Engineer: An arginine juts from a helix of our target, a Mur ligase C-terminal domain-containing protein from Flavobacteriales, and meets two aspartates of an 86-residue helical minibinder.

The target: MKEQIKIKNLTNQLVEARRKGMSSFGEIAHRLEVCNEIDGVEYINDSKATDLDSAYYSLELMKKPLIWIIGSTEVVNDYSIFEKLIKFKVKTVVCFGPPETKIKYSFANLVDMYSHKSSLGEAVRFAHEMAKTGDVVLFSPACSSYEHFEDYRDRGNQFKSHVEELKNG

The starting binder: GKTELQKQLEIYGLAFDMMFDEIDEDTLRAILKALEEKDEKALEKIMSKVADRVAKKFSEKQRKIFKKVRPVAVRMAVRNIIKAAQ

The two are predicted to dock like this:
């Protein structure tokens, strides 16, 4: 009887695990758009990464050294999931948006360079300055787009526009 | 056209979903034990074996791509199972 209840509960928990993981996959499947290459640096638009798990998956797939652009957020998050990935894959973290400290305290001691910029445009320019041939600049904000953008598509289009501007100047 | 990264995302999603179909009764009992003991490494080994069963259902071309994303698929399955069990 107790085992029967535990198996029933686990079965329900597995349905939940599958459903939640597939929700994140849906967003992953329509993102990670390589939008430009400048001086041997790839620029990847992952604006559809609206939560930590989506961004985690994106970072895990990257094989090249990363400059990661993450968005600031008022949502209280546990960034410890990224600690191993950050140490081995990420050279620079650039946080854009309103001032914050949680992301800084989570990552600044794990990377060669941490910086905060007030706007996405400044974050893109800084990422460009830090990038070397063979690096990837990954825009994977790991937060909702609604605070400062109409939606994740608008946010992604602005990233692509800022990257295009790098060619002009 | 699809980039190599987009092909990997497609195989990842397919594999992740199929892993839950490959959880048989014996695997269920093993997962339950690992969760009760809070033994994440045991859970990872269990789901790694599940991933092997999924790999056998792929074509040779799909399996080659799956090799690249298999560690992430296993890790994310484990993470989601643990989160759902909390």

Analyst: That is target Arg18, paired with binder Asp17 and Asp21. Every structure and outcome here is a model's prediction, plausible but unconfirmed by measurement.

Engineer: The first step is L9V. Binder Leu9, in helix 1, rests against target Ile28, Leu32, Tyr57 and Leu61. Is the interaction likely to be reinforced?

Analyst: No, likely left as is, so the start remains our baseline. Valine keeps only target Leu32, but binder Gln6 and Glu10 pick up target Ile28, which may compensate.

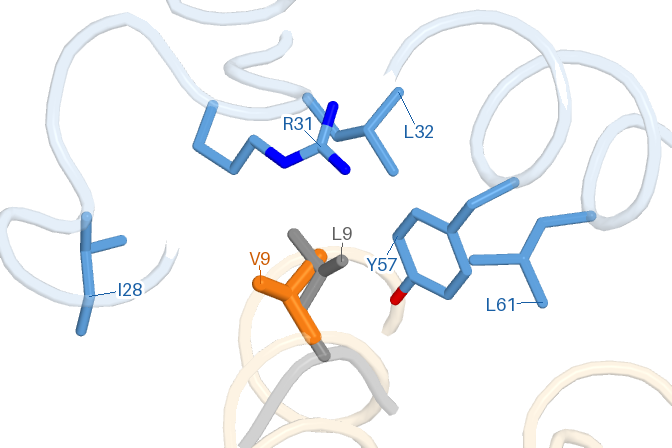
L9V near target Ile28, Leu32, Tyr57 and Leu61, with the old side chain gray, the new one orange and the target blue. In every panel, a dashed line is a polar contact in that particular model; a bond that most other predictions lack is treated as absent in the text.

Engineer: In L32F+K83Q, binder Leu32 in helix 2 lies on target Lys6 and Ile7, and binder Lys83 in helix 4 pairs with target Asp53. How does binding change?

Analyst: It is predicted to erode, and no reliable pose emerges. The bulky ring or the loss of the positive charge could be responsible.

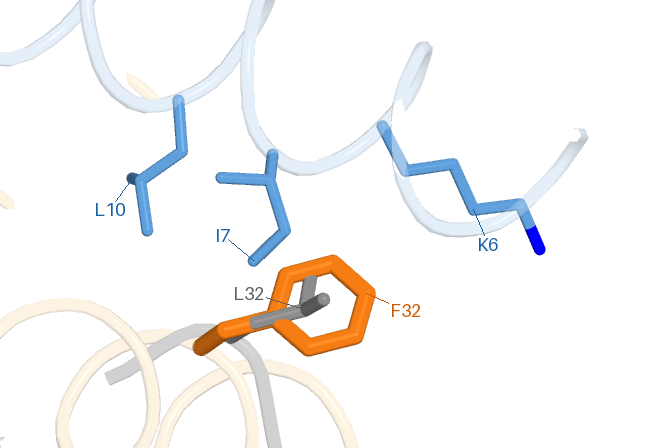
L32F beside target Lys6, Ile7 and Leu10.

Engineer: Should I order Y12I+F20H+A84L? Binder Tyr12 contacts target Phe25 and Tyr57; binder Phe20, target Leu14, Ala17 and Arg18; binder Ala84, target Gln13, Glu16 and Ala17. Better or worse?

Analyst: Worse; predicted binding drops, and the placement is uncertain. Histidine may be too polar for Phe20's spot, though any of the three mutations could matter.

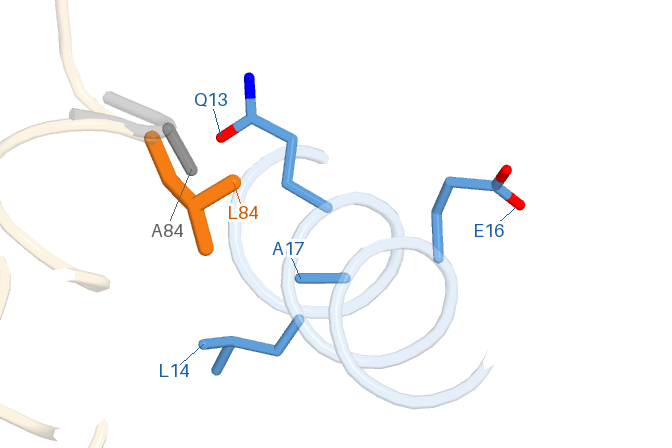
A84L beside target Gln13, Glu16 and Ala17.

Engineer: F20Y+R79N changes that phenylalanine and binder Arg79, which bridges to target Asp53 and touches target Ile81. Is the interaction strengthened?

Analyst: No, likely undermined, with no trustworthy pose. The added hydroxyl may fit poorly, and asparagine cannot form a salt bridge, but I can't separate the two.

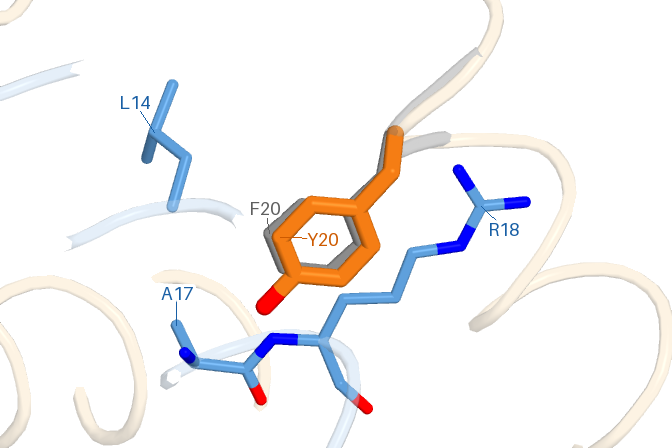
F20Y, laid onto the earlier design's pose, near target Leu14, Ala17 and Arg18.

Engineer: What does G13K+L28K do? Binder Gly13 grazes target Met22 and Phe25, and binder Leu28 sits against target Leu10.

Analyst: It boosts predicted binding and becomes the baseline. Binder Lys13 lies along target Met22 and Phe25 and hydrogen-bonds to the latter's backbone. Binder Lys28 spans target Ile7, Leu10 and Leu14 and hydrogen-bonds to Thr11. Both plausibly benefit from a greasy stem ending in a polar tip.

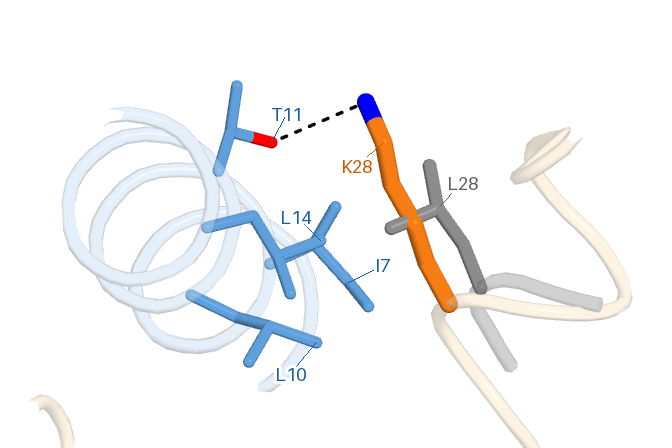
L28K among target Ile7, Leu10, Thr11 and Leu14.

Engineer: Consider L9A+Y12L+N80E. Binder Leu9 now touches target Phe25, Arg31, Leu32 and Tyr57; binder Tyr12, target Phe25 and Tyr57; binder Asn80, target Ala17. Better or worse than the baseline?

Analyst: Better; modelled binding improves, and all three carry forward. Binder Ala9 meets target Ile28, and binder Leu12 meets target Phe25 and Leu61. Binder Glu80 adds target Gly21 and a hydrogen bond to Tyr57, though it sits near the like-charged Asp53. Binder Met76 and Arg79 also reach target Tyr57, so trimming helix 1 may let helix 4 settle differently.

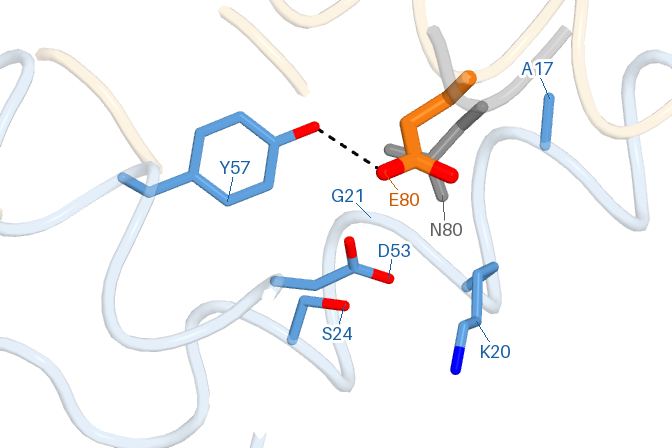
N80E near target Ala17, Gly21, Asp53 and Tyr57.

Engineer: In L5A+R29Y, binder Leu5 nestles against target Leu32 and Met62, while binder Arg29 only brushes target Glu3 and Ile7. Is the interface likely to be reinforced?

Analyst: No, likely weakened. The tyrosine settles on target Ile7, but alanine scarcely reaches its neighbours. Losing Leu5's hydrophobic cover is a plausible cost.

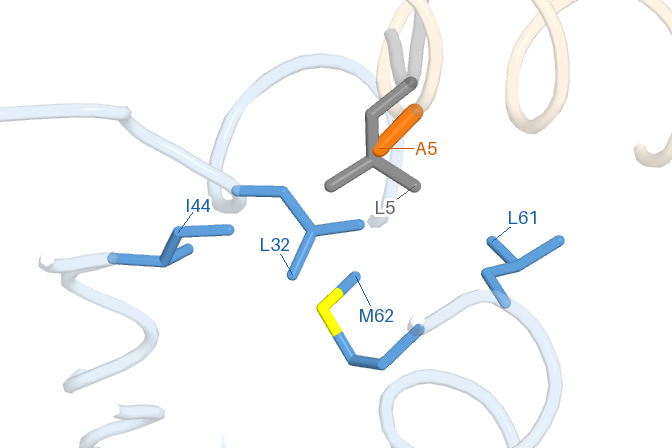
L5A facing target Leu32, Leu61 and Met62.

Engineer: And A9I+R29Q+L35A+A84L? Binder Ala9 touches target Ile28, binder Arg29 and Leu35 make glancing contacts, and binder Ala84 sits by target Gln13, Glu16 and Ala17. What happens to binding?

Analyst: It is expected to erode. Binder Ile9 shifts to target Leu32 and Leu61, binder Gln29 meets target Ile7, and binder Ala35 loses touch. Binder Leu84 adds target Lys20 and a backbone hydrogen bond to Gln13. However, binder Lys28 leaves target Leu10 and Leu14, so extra bulk may unseat helix 2.

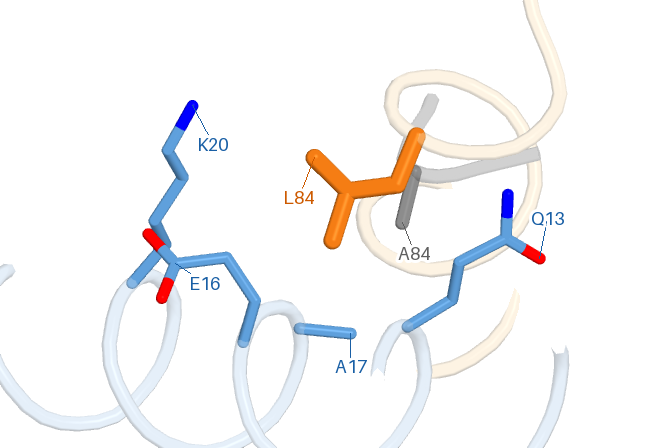
A84L beside target Gln13, Glu16, Ala17 and Lys20.

Engineer: Is L5E+Q8A+E25V+R29N worth ordering over the baseline? Binder Leu5 covers target Leu32 and Met62. Binder Gln8 skims target Leu61 and Lys63, and binder Glu25 and Arg29 skim target Ile7.

Analyst: No; predicted binding drops. Binder Glu5 touches target Ile44 but approaches Glu42, a likely repulsion, while the other three make little or no contact. This again suggests position 5 suits a sizeable hydrophobic residue, although position 29 also changes both times.

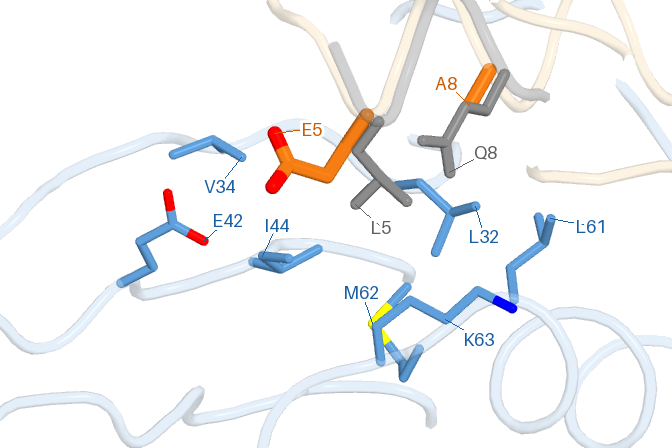
L5E and Q8A near target Leu32, Glu42, Ile44, Met62 and Lys63.

Engineer: Q8E+V72I alters that glutamine and binder Val72, which leans on target Glu60. Is the interaction reinforced?

Analyst: No, likely unchanged, so we keep the baseline. Binder Ile72 extends to target Leu61, but binder Glu8 hardly reaches target Lys63. The added contact seems too small to matter.

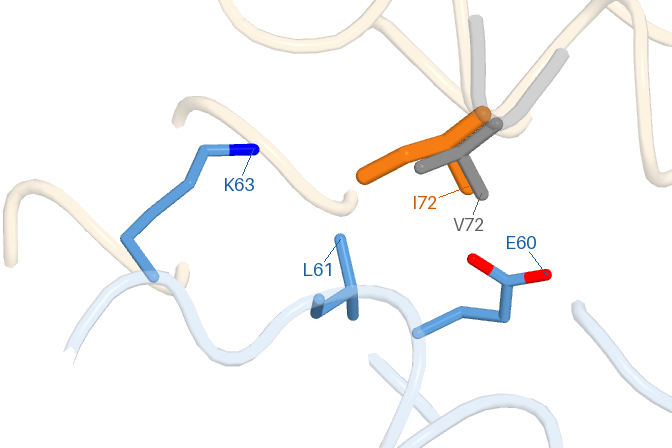
V72I beside target Glu60, Leu61 and Lys63.

Engineer: F20E+E36Y+M76F replaces binder Phe20, on target Leu14, Ala17 and Arg18; binder Glu36, paired with target Lys6; and binder Met76, on target Gly21, Phe25 and Tyr57. What is the effect?

Analyst: Predicted binding erodes sharply, leaving no dependable pose. Putting a charge on a hydrophobic patch, removing a salt bridge and inserting a rigid ring could each contribute.

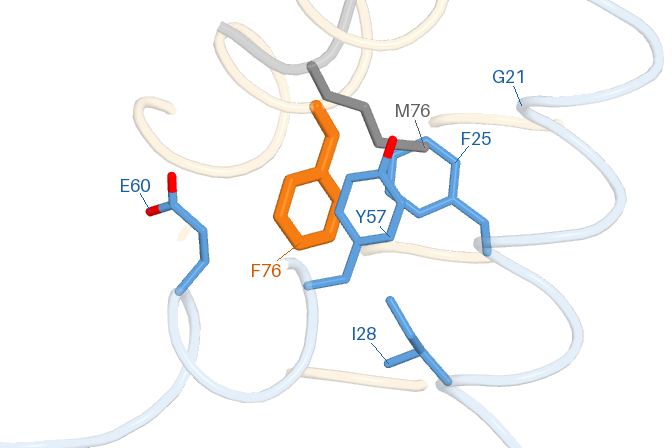
M76F near target Gly21, Phe25 and Tyr57.

Engineer: How does E10L+F20L+V72T+E80R compare? Binder Glu10 grazes target Ile28, binder Phe20 and Val72 sit as before, and binder Glu80 hydrogen-bonds to target Tyr57.

Analyst: Far worse in the prediction, and the model cannot place it with confidence. Every variant replacing Phe20 so far loses its pose, which suggests that ring matters, though it never changes alone.

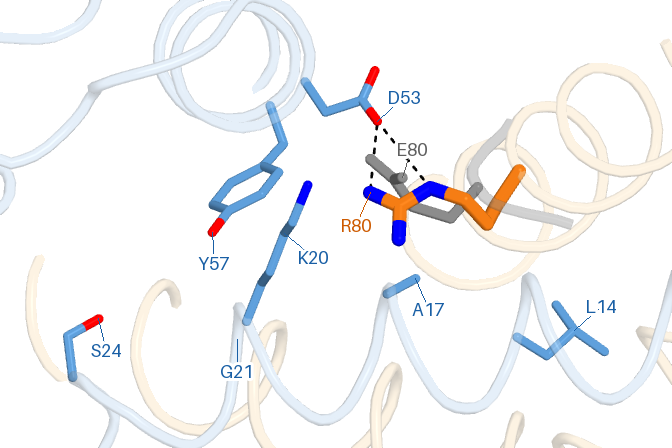
E80R near target Ala17, Lys20, Asp53 and Tyr57.

Engineer: V72I+V78A pairs binder Val72, on target Glu60, with binder Val78, which has no lasting target contact. Is the interaction likely to be reinforced?

Analyst: No, likely left as is. Isoleucine again adds target Leu61, and position 78 stays off the interface, which probably explains its indifference.

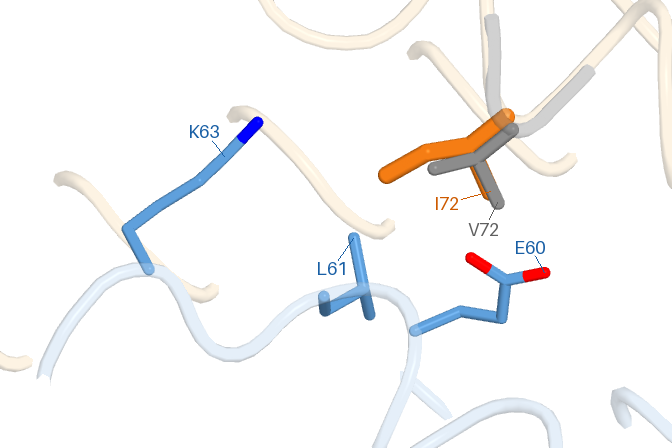
V72I next to target Glu60 and Leu61.

Engineer: How does Q8E+V78A change binding? Binder Gln8 skims target Leu61 and Lys63, and binder Val78 remains out of contact.

Analyst: It leaves predicted binding about the same. Binder Glu8 now forms a salt bridge with target Lys63, but such a pair at the rim may earn little, since water competes for both charges.

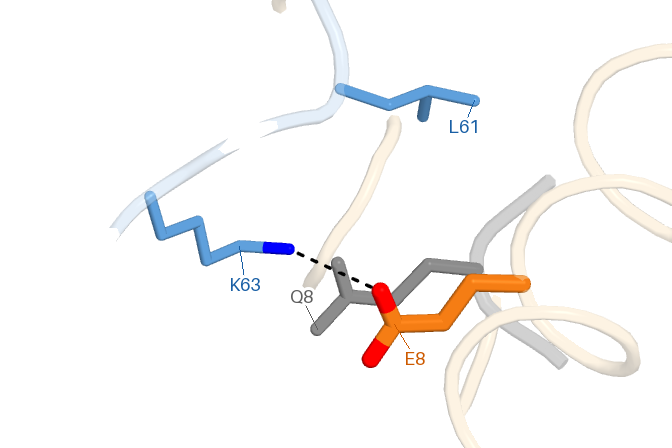
Q8E near target Leu61 and Lys63.

Engineer: Would you order Q8E+E40K+V72I+M76I over the baseline? Binder Gln8 and Val72 sit as before, binder Glu40 in helix 3 is off the interface, and binder Met76 lies on target Gly21, Phe25 and Tyr57.

Analyst: Yes; computed binding improves, and this is the new baseline. Binder Glu8 pairs with target Lys63, binder Ile72 adds target Leu61, and binder Ile76 keeps target Phe25 and Tyr57. Binder Lys40 makes no steady contact. Since Q8E+V72I alone is neutral, M76I or E40K is probably involved; perhaps the less flexible isoleucine suits the aromatic pair.

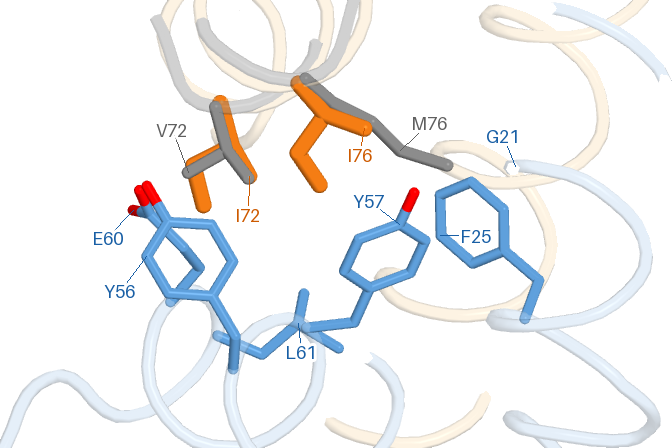
M76I and V72I against target Phe25, Tyr57, Glu60 and Leu61.

Engineer: E80V comes alone. Binder Glu80 touches target Ala17 and Gly21, hydrogen-bonds to Tyr57 and lies near Asp53. Is the interaction reinforced?

Analyst: Yes, likely reinforced, and the mutation carries forward. Valine keeps only target Ala17. Shedding an acid near target Asp53 probably outweighs the lost hydrogen bond, and binder Lys83 also no longer sits close to the like-charged target Lys20.

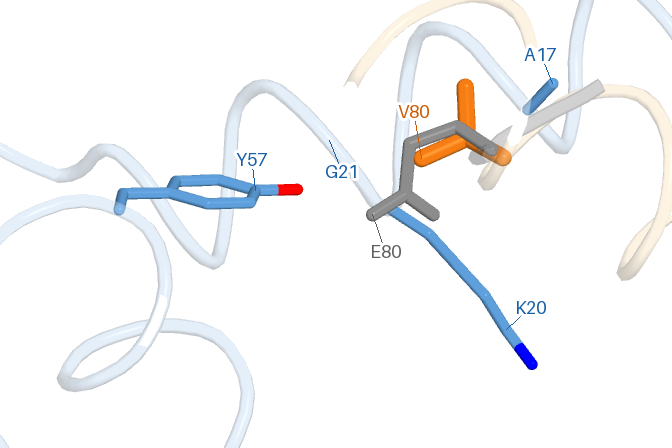
E80V near target Ala17, Lys20, Gly21 and Tyr57.

Engineer: In E10K+K68L, binder Glu10 brushes target Ala29 and binder Lys68 brushes target Lys63. What does that do?

Analyst: It erodes predicted binding. Both replacements remain marginal, and binder Lys13 loses target Ile28. The contacts don't really explain the drop.

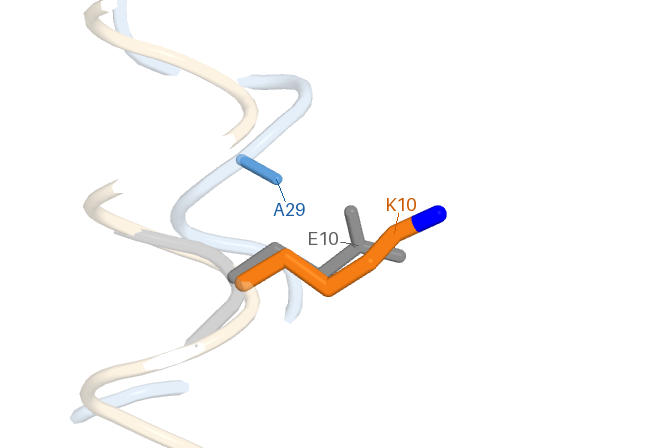
E10K beside target Ala29.

Engineer: Take D17N+E36D+I72L+V80S. Binder Asp17 and Glu36 form salt bridges with target Arg18 and Lys6, binder Ile72 touches target Glu60 and Leu61, and binder Val80 touches target Ala17. Better or worse?

Analyst: Far worse; expected binding falls steeply. Binder Asn17 still hydrogen-bonds to target Arg18 but has no charge, and the shorter binder Asp36 scarcely reaches target Lys6. Binder Leu72 and Ser80 keep their neighbours, while binder Lys13 loses target Phe25 and a backbone hydrogen bond. The broken salt bridges are the likeliest cause, though neither is isolated.

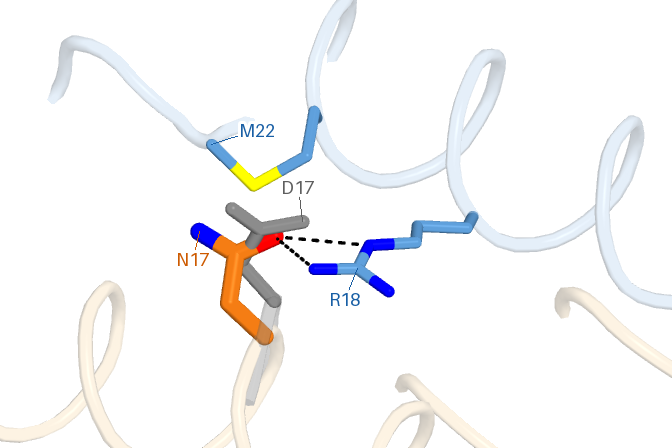
D17N beside target Arg18 and Met22.

Engineer: Which design is best overall?

Analyst: The baseline after E80V, predicted to bind far better than the start, with a confidently modelled interface. It carries Q8E+L9A+Y12L+G13K+L28K+E40K+V72I+M76I+N80V.

Its sequence: GKTELQKEAEILKLAFDMMFDEIDEDTKRAILKALEEKDKKALEKIMSKVADRVAKKFSEKQRKIFKKVRPIAVRIAVRVIIKAAQ

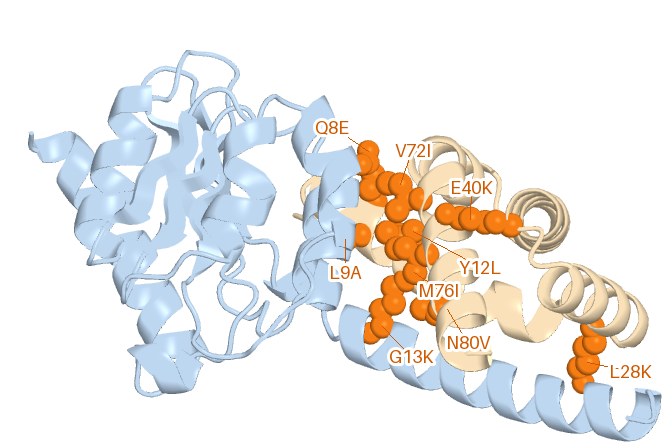
The whole final complex, with the target pale blue, the binder pale orange and side chains that differ from the start as orange spheres.

Engineer: What does this target want from a binder?

Analyst: The predictions favor hydrophobic cover along its helices: binder Phe20 over target Leu14 and Ala17, binder Leu5 on target Leu32 and Met62, and binder Leu12, Phe16 and Ile76 around target Phe25. Small Ala9 and uncharged Val80 fit alongside them. Lysines at binder positions 13 and 28 offer both packing and hydrogen bonds.

They also favor matched charges: binder Asp17 and Asp21 for target Arg18, binder Glu36 for target Lys6, and binder Arg79 and Lys83 for target Asp53. They disfavor replacing binder Phe20, shrinking or charging binder Leu5, breaking those salt bridges, and putting an acid near target Asp53. Only E80V is an isolated gain, so most of these preferences are inferred from combined mutations.